Side-chain changes in a nanobody designed against a SUKH-3 immunity protein

The target was the SUKH-3 immunity protein of a toxin-antitoxin system from Actinomycetes.

Target sequence: MDDDPVGVPEGLTQRARAFVRQNGVRVDALDVTRWREPWLGFGIPAEEIDRVAAYQRSWGGLVLPPALMYGGGPRYLNADTPEPSPDDGWWFEAGLRRTAVQYGFMIGPTGEFGIHGDHWVPLHASVEGWVESLSLAHHAIASAHRVTRLTGDEVEIIDLDEYELVPEVEGLADSWWRDDDTLIAVYTGEAEAFAAQEHRTTIVYEFASSG

Starting nanobody, numbered sequentially rather than by an antibody scheme: EVQLLESGGGLVQPGGSLRLSCAASGFTFGAYYMSWVRQAPGKGPEWVSGIEPFTGDTYYADSVQGRFTISRDNSKNTLYLQMNSLRAEDTAVYYCARGSLHFPDPENFEDYILSRGQGTLVTVSS

Folding the sequences together gives this model.
Amino acid sequence: MDDDPVGVPEGLTQRARAFVRQNGVRVDALDVTRWREPWLGFGIPAEEIDRVAAYQRSWGGLVLPPALMYGGGPRYLNADTPEPSPDDGWWFEAGLRRTAVQYGFMIGPTGEFGIHGDHWVPLHASVEGWVESLSLAHHAIASAHRVTRLTGDEVEIIDLDEYELVPEVEGLADSWWRDDDTLIAVYTGEAEAFAAQEHRTTIVYEFASSG
Amino acid sequence: EVQLLESGGGLVQPGGSLRLSCAASGFTFGAYYMSWVRQAPGKGPEWVSGIEPFTGDTYYADSVQGRFTISRDNSKNTLYLQMNSLRAEDTAVYYCARGSLHFPDPENFEDYILSRGQGTLVTVSS
Repeated sequence: MDDDPVGVPEGLTQRARAFVRQNGVRVDALDVTRWREPWLGFGIPAEEIDRVAAYQRSWGGLVLPPALMYGGGPRYLNADTPEPSPDDGWWFEAGLRRTAVQYGFMIGPTGEFGIHGDHWVPLHASVEGWVESLSLAHHAIASAHRVTRLTGDEVEIIDLDEYELVPEVEGLADSWWRDDDTLIAVYTGEAEAFAAQEHRTTIVYEFASSG
Repeated sequence: EVQLLESGGGLVQPGGSLRLSCAASGFTFGAYYMSWVRQAPGKGPEWVSGIEPFTGDTYYADSVQGRFTISRDNSKNTLYLQMNSLRAEDTAVYYCARGSLHFPDPENFEDYILSRGQGTLVTVSS
């Protein structure tokens, strides 16, 4: 018996599972398996069609609260037609954009979640990592007594060597760091996508010390 | 690289006709919802017409219904818009757009555009 009406995907930490359960909504999603025969006819490999179908079963139709960055992230997670990627392999849209940003959201050939405008910038090694980052931001804003936004050259004030990487985020262009009293979100995706250092953003969340 | 190249625009008299073409490359053309979107001077973008992948079912904005016909030739990777009974208010830059498999909502059509071309200008004037 499943008492999970949202259908929380596997592979998330308990924090992220709770976040999805409490804040996620499923809308109707396309049944991409109906396109298997036409896609095979266009030469799309069966393995890649299976990857799209697996993504859609786990994530399809899931609406999460907007991200702080990237125009809020995808409107909802929802697969589209697989295509050959600029690298070896195949990729597909992760979900339609929520606002008029100058890029789309993609699932890369090895499962990366990222943005693509003029070039591909993987943000996290997986969609789970993206969702973990959303969950962290959600919990951090609720608990932090101070939140600081640093942009452009200001991000260089932070010495990340003093902090531990948050591994469940599986960060690539984006990364999260922590110590006992601080959580730091480092967003470089737009800076890489636009080749413009002024788009670097770092959010520092400071928490009251616990005894 | 996804490319969409519109052609066929120009100056035409009211009541006249034009046929726009869009040469597509860099993606699996037949697998996508394809659309025409236009932008008149000083106005926001307006969805004009769409055609589904596979079924070929077509859809039109009320403003062009009965006057415009969208079609596609998957063997040539080409999208068409036949525009008849043209009016001054049809003057705009017309864009070919590659759309998501998720059916466009005319009120939010821009959210379903994956890519679009540079456009071709249609001017309807005496």

All structures and binding changes were computed predictions, unconfirmed by measurement.

The first mutant carried A31→V and Y32→T in CDR1, and its predicted affinity trailed that of the parent, the starting design. In the parent, A31 lay against target F42, while Y32 touched target T81 and hydrogen-bonded to E83. The mutant could not be placed reliably, so we can only infer that threonine was too short to replace tyrosine, or that valine crowded its site. Neither mutation was kept.

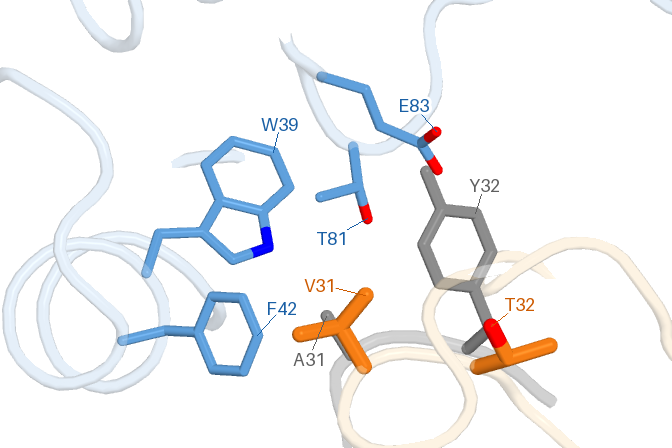
A31→V and Y32→T near target F42, T81 and E83, with old side chains gray, new ones orange and target residues blue. Only one of the repeated predictions is pictured each time, with dashes for its possible hydrogen bonds; the discussion ignores those that don't recur across predictions.

The F27→S and G30→M mutant was expected to bind far less tightly than the parent. F27 had only grazed target E83, and G30 target F42, so lost contacts explained little, and no dependable pose emerged. Perhaps the ring or the glycine supported the shape of CDR1. The parent stayed.

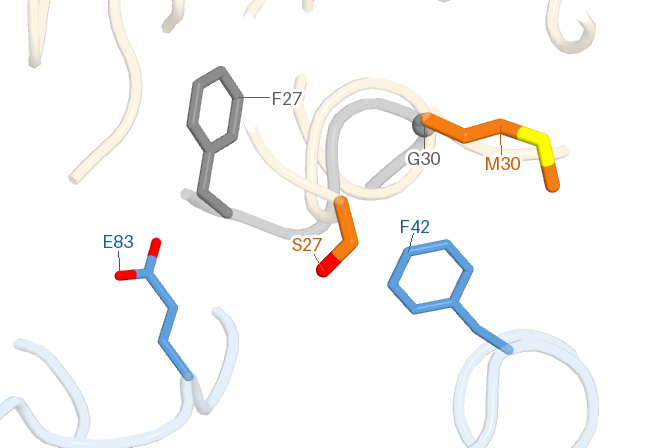
F27→S and G30→M near target F42 and E83.

The Y32→R and L114→Y mutant, set against the parent, was a stronger predicted binder. Where Y32 had hydrogen-bonded to target E83, arginine formed salt bridges with target D80, E83 and E93 and bonded to the T81 backbone. In CDR3, Y114 kept leucine's packing against target E93 and L96, adding hydrogen bonds to D80 and, through its backbone, to R97. Binder R98 also paired with target E93. A positive charge and a hydroxyl plausibly suited this acidic patch, and the pair became the new parent.

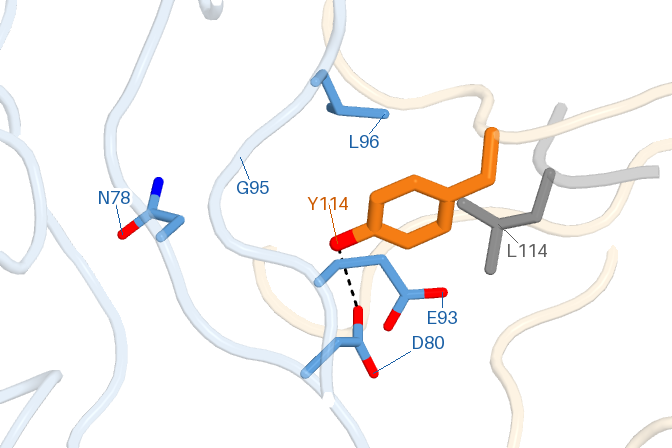
L114→Y among target D80, E93 and L96.

Next came F54→I and H102→D, whose computed affinity exceeded the parent's. In CDR2, isoleucine stayed against target P38 and F42 but gave up W35. Aspartate traded histidine's contacts around target A29, L30, N78 and A79 for a hydrogen bond to N78. Meanwhile, binder E52 gained a salt bridge with target R34, and binder L101 reached target L30. The smaller side chains may have let their neighbors settle in. Both were carried forward.

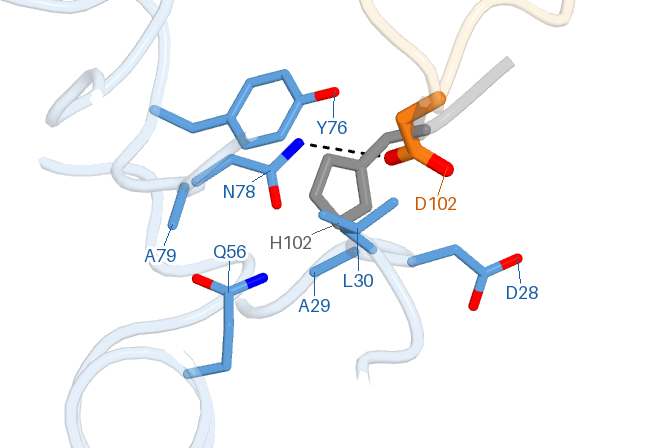
H102→D near target A29, L30, N78 and A79.

With R32→E and Y112→I, the nanobody was predicted to bind far less tightly than the parent. R32 had engaged the target's acidic patch, and Y112 had rested on target L96. The mutant had no trustworthy pose, but repulsion between glutamate and that patch was a likely cause, possibly compounded by losing the ring. Both mutations were dropped.

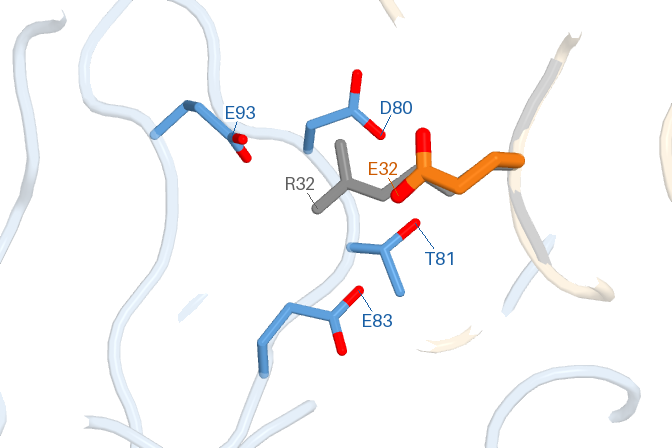
R32→E, laid onto the parent's pose, near target D80, T81, E83 and E93.

The D57→N and G99→V mutant was modelled as roughly equivalent to the parent in binding. Position 57 made no lasting target contact with either side chain, and position 99 merely brushed target D80 before and after. Little changed at the interface, and the parent was retained.

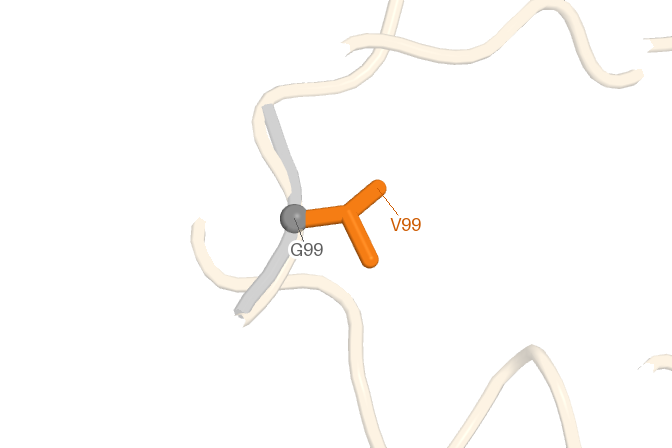
G99→V, with no target residue close enough to draw.

The predicted affinity conferred by G99→V with F103→L about equalled the parent's. This time valine lost the faint touch on target D80, while neither residue at 103 engaged the target steadily. These positions seemed to tolerate the changes without profiting, and neither mutation was adopted.

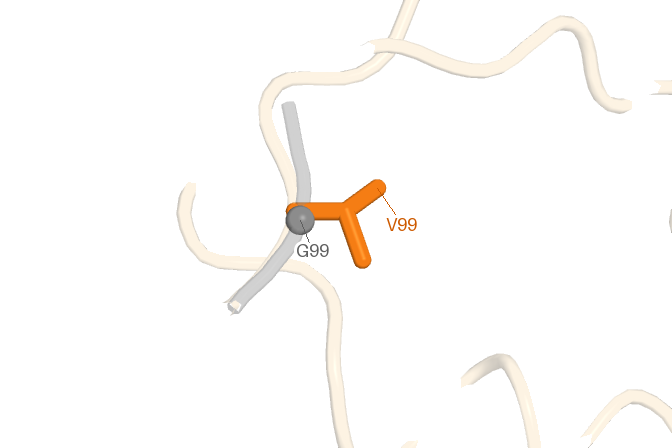
G99→V in this mutant, again with no target residue in drawing range.

The R32→Y and I54→F mutant restored two starting residues and was expected to bind less tightly than the parent. Tyrosine offered a hydrogen bond to target E83 in place of arginine's salt bridges. Phenylalanine regained target W35, but binder E52 lost target R34. The recovered packing apparently could not repay the lost charge pairs, so R32 and I54 stayed.

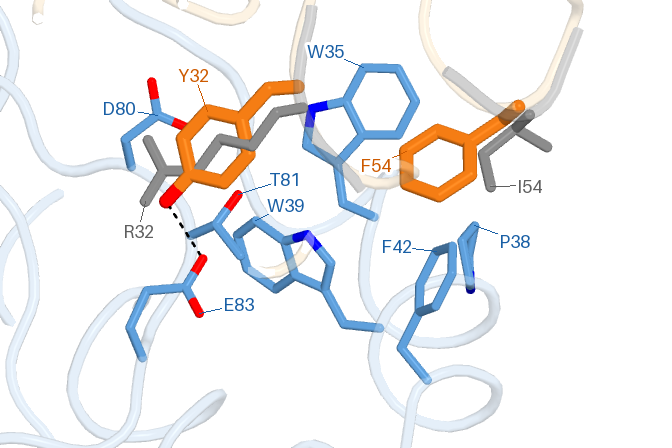
R32→Y and I54→F near target W35, P38, F42, D80 and E83.

The D102→Y and Y114→L mutant, set against the parent, was a far weaker predicted binder. Y102 still hydrogen-bonded to target N78 and added a bond to the A79 backbone. L114, however, lost target D80 and L96 and scarcely reached E93. Binder R98 switched from target E93 to E83, and binder L101 left target L30. The losses at 114 looked costly, though bulk at 102 may have contributed. The pair was discarded.

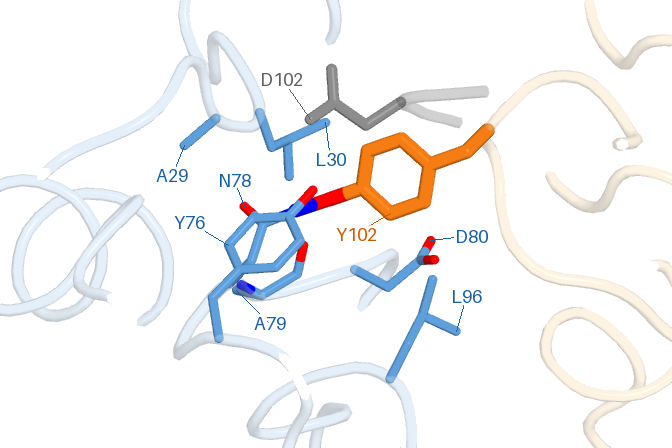
D102→Y near target L30, Y76, N78 and A79.

For R32→N with D102→Y, computed affinity fell far behind the parent's. Asparagine, short and neutral, managed a hydrogen bond to target E83 but could form no salt bridges. Tyrosine now left target N78 and lay against target D28. Either loss could have mattered, and the parent stood.

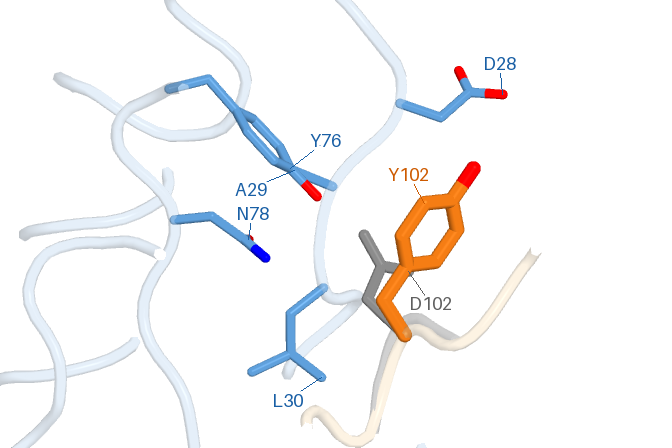
D102→Y near target D28, L30 and N78.

The I54→V and D111→Y mutant was predicted to bind more tightly than the parent. Valine kept target P38 and let go of F42. Tyrosine surrendered aspartate's salt bridge with target R75 and packed against both R75 and the target's R98. Aromatic rings can lie favorably along arginine side chains, which may have outweighed the lost charge pair, although valine's share was not separated. This mutant became the parent.

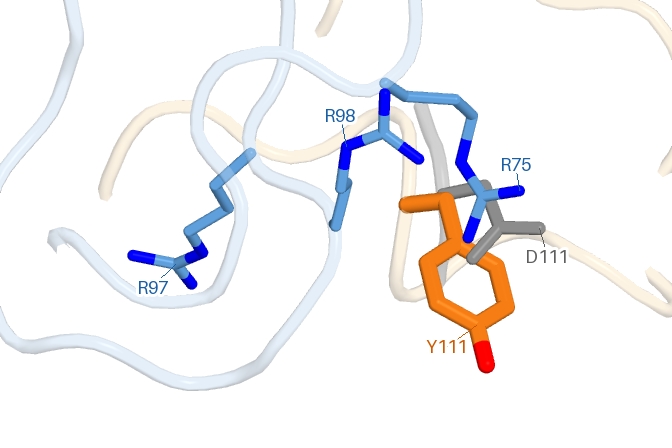
D111→Y beside target R75, R97 and R98.

Compared with that parent, the T28→V and V54→I mutant was modelled as a weaker binder. V28 kept the backbone hydrogen bond to target E83 and added contact with I44, but lacked the hydroxyl that had also bonded to E83. I54 regained target F42. Extra hydrophobic contact seemingly did not replace the polar bond, and neither mutation was kept.

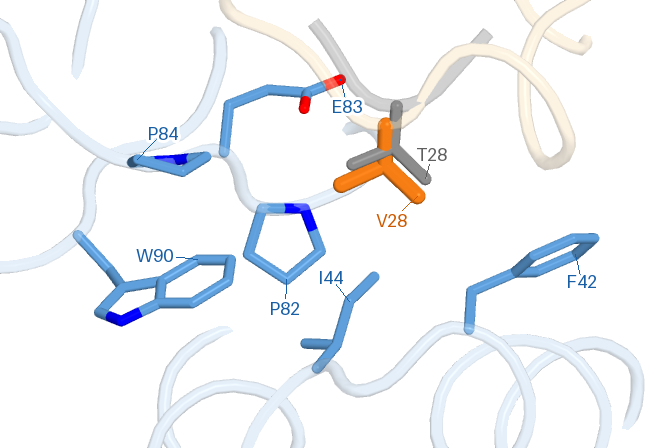
T28→V near target F42, I44 and E83.

The predicted affinity conferred by F27→L and Y112→W trailed the parent's. Leucine barely reached target E83, where phenylalanine had been packing. Tryptophan held target L96 and added Y76, but binder D102 exchanged its hydrogen bond to target Y76 for one to the L30 backbone. Binder E52 and S100 also lost target R34 and L96, respectively. The larger ring may have displaced its neighbors, or leucine may have loosened CDR1. The parent remained.

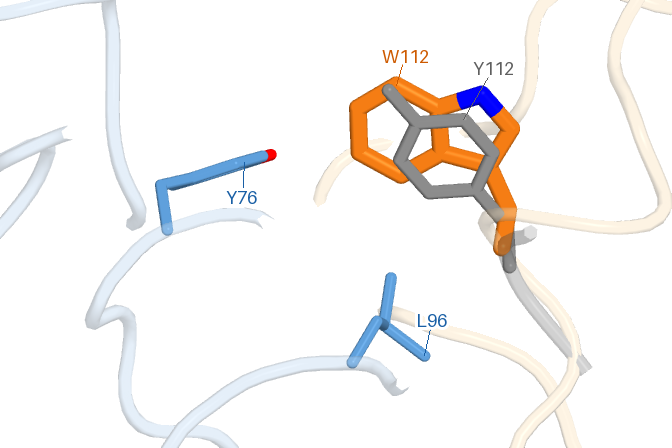
Y112→W beside target Y76 and L96.

The T28→Y and A31→Y mutant was expected to bind less tightly than the parent. Y28 reached target P84, and Y31 spread beyond target F42 to I44, T81 and E83. Yet threonine's side-chain bond to target E83 disappeared, as did the bonds from binder R32 to target T81 and from binder D102 to target Y76. Added bulk seemed to disturb the polar contacts, and the pair was set aside.

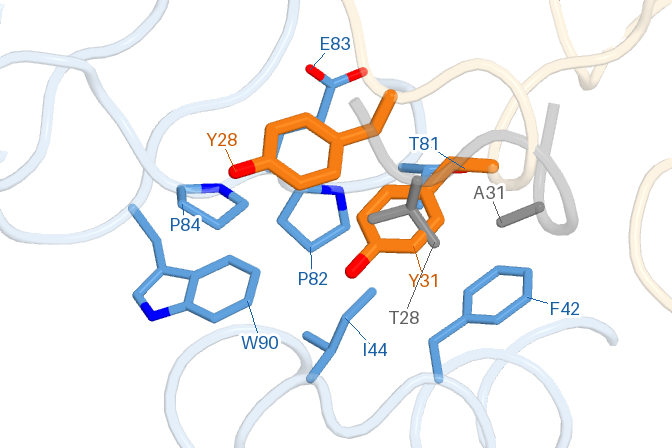
T28→Y and A31→Y near target F42, I44, T81, E83 and P84.

The Y112→N and Y114→L mutant was a far weaker predicted binder than the parent. Asparagine still touched target L96, though with less surface to offer than a ring. Leucine retained only target E93, losing L96 and the hydrogen bond to D80. Both mutants containing Y114→L thus suffered heavily, implicating that tyrosine without isolating it. Both tyrosines stayed.

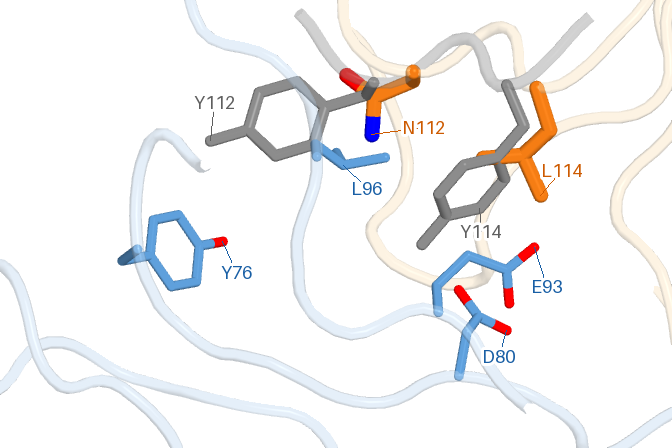
Y112→N and Y114→L near target Y76, D80, E93 and L96.

With A31→K and S100→T, computed affinity dropped far below the parent's. A31 had nestled against target F42, and S100 against target L96. No reliable arrangement was found for the mutant. A long, charged lysine may have fitted poorly by the target's hydrophobic helix, or threonine's branch may have crowded CDR3. Neither was carried forward.

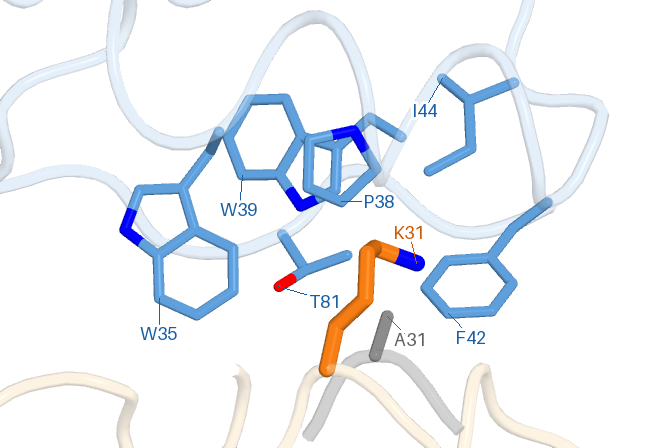
A31→K near target W35, P38, W39 and F42.

The A31→V and E52→D mutant was predicted to bind less tightly than the parent. Valine added target P38 and W39 to alanine's contact with F42. Aspartate kept glutamate's charge but lost the salt bridge with target R34, presumably for lack of reach, and only skimmed W35. Binder Y111 also slipped off target R98. The parent was kept.

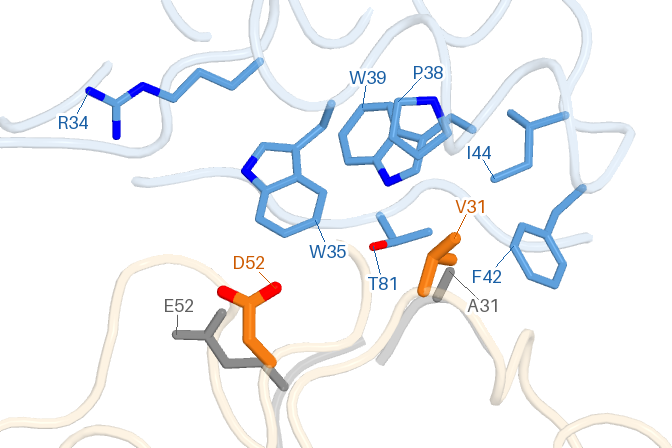
A31→V and E52→D near target R34, W35, P38, W39 and F42.

The best design overall therefore carried Y32→R, F54→V, H102→D, D111→Y and L114→Y. It had a confidently modelled interface and was predicted to bind far better than the start.

Final sequence: EVQLLESGGGLVQPGGSLRLSCAASGFTFGARYMSWVRQAPGKGPEWVSGIEPVTGDTYYADSVQGRFTISRDNSKNTLYLQMNSLRAEDTAVYYCARGSLDFPDPENFEYYIYSRGQGTLVTVSS

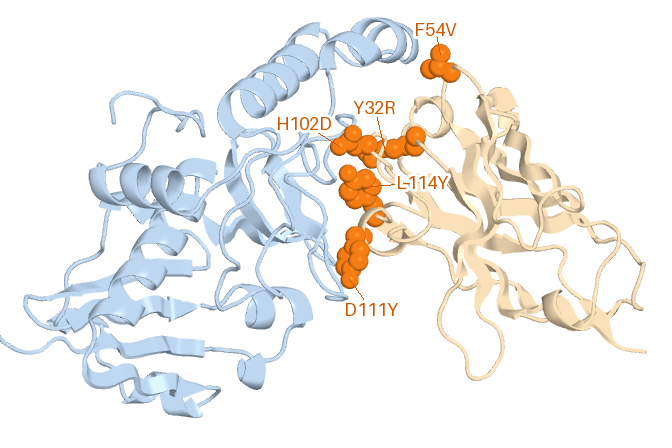
The whole final complex, with the target pale blue, the binder pale orange and side chains that differ from the start as orange spheres.

So what did this target want? Because mutations came in pairs, each preference is an inference. The predictions favored meeting the target's acidic D80, E83 and E93 with arginines at binder positions 32 and 98 and with the hydroxyls of binder T28 and Y114. They favored a glutamate at 52 long enough to reach target R34, an aspartate at 102 bonding to target Y76 and N78, and tyrosines at 111 and 112 lying against the target's arginines and L96, respectively. Along the target's helix, they preferred a small alanine at 31 and a compact valine at 54, while binder L101, never mutated, packed against target W35 and W39.

They disfavored mutants that removed the positive charge at 32, replaced the rings at 27, 112 or 114, enlarged position 31 or put tyrosine at 102. Extra packing usually failed to help when it cost well-placed polar contacts.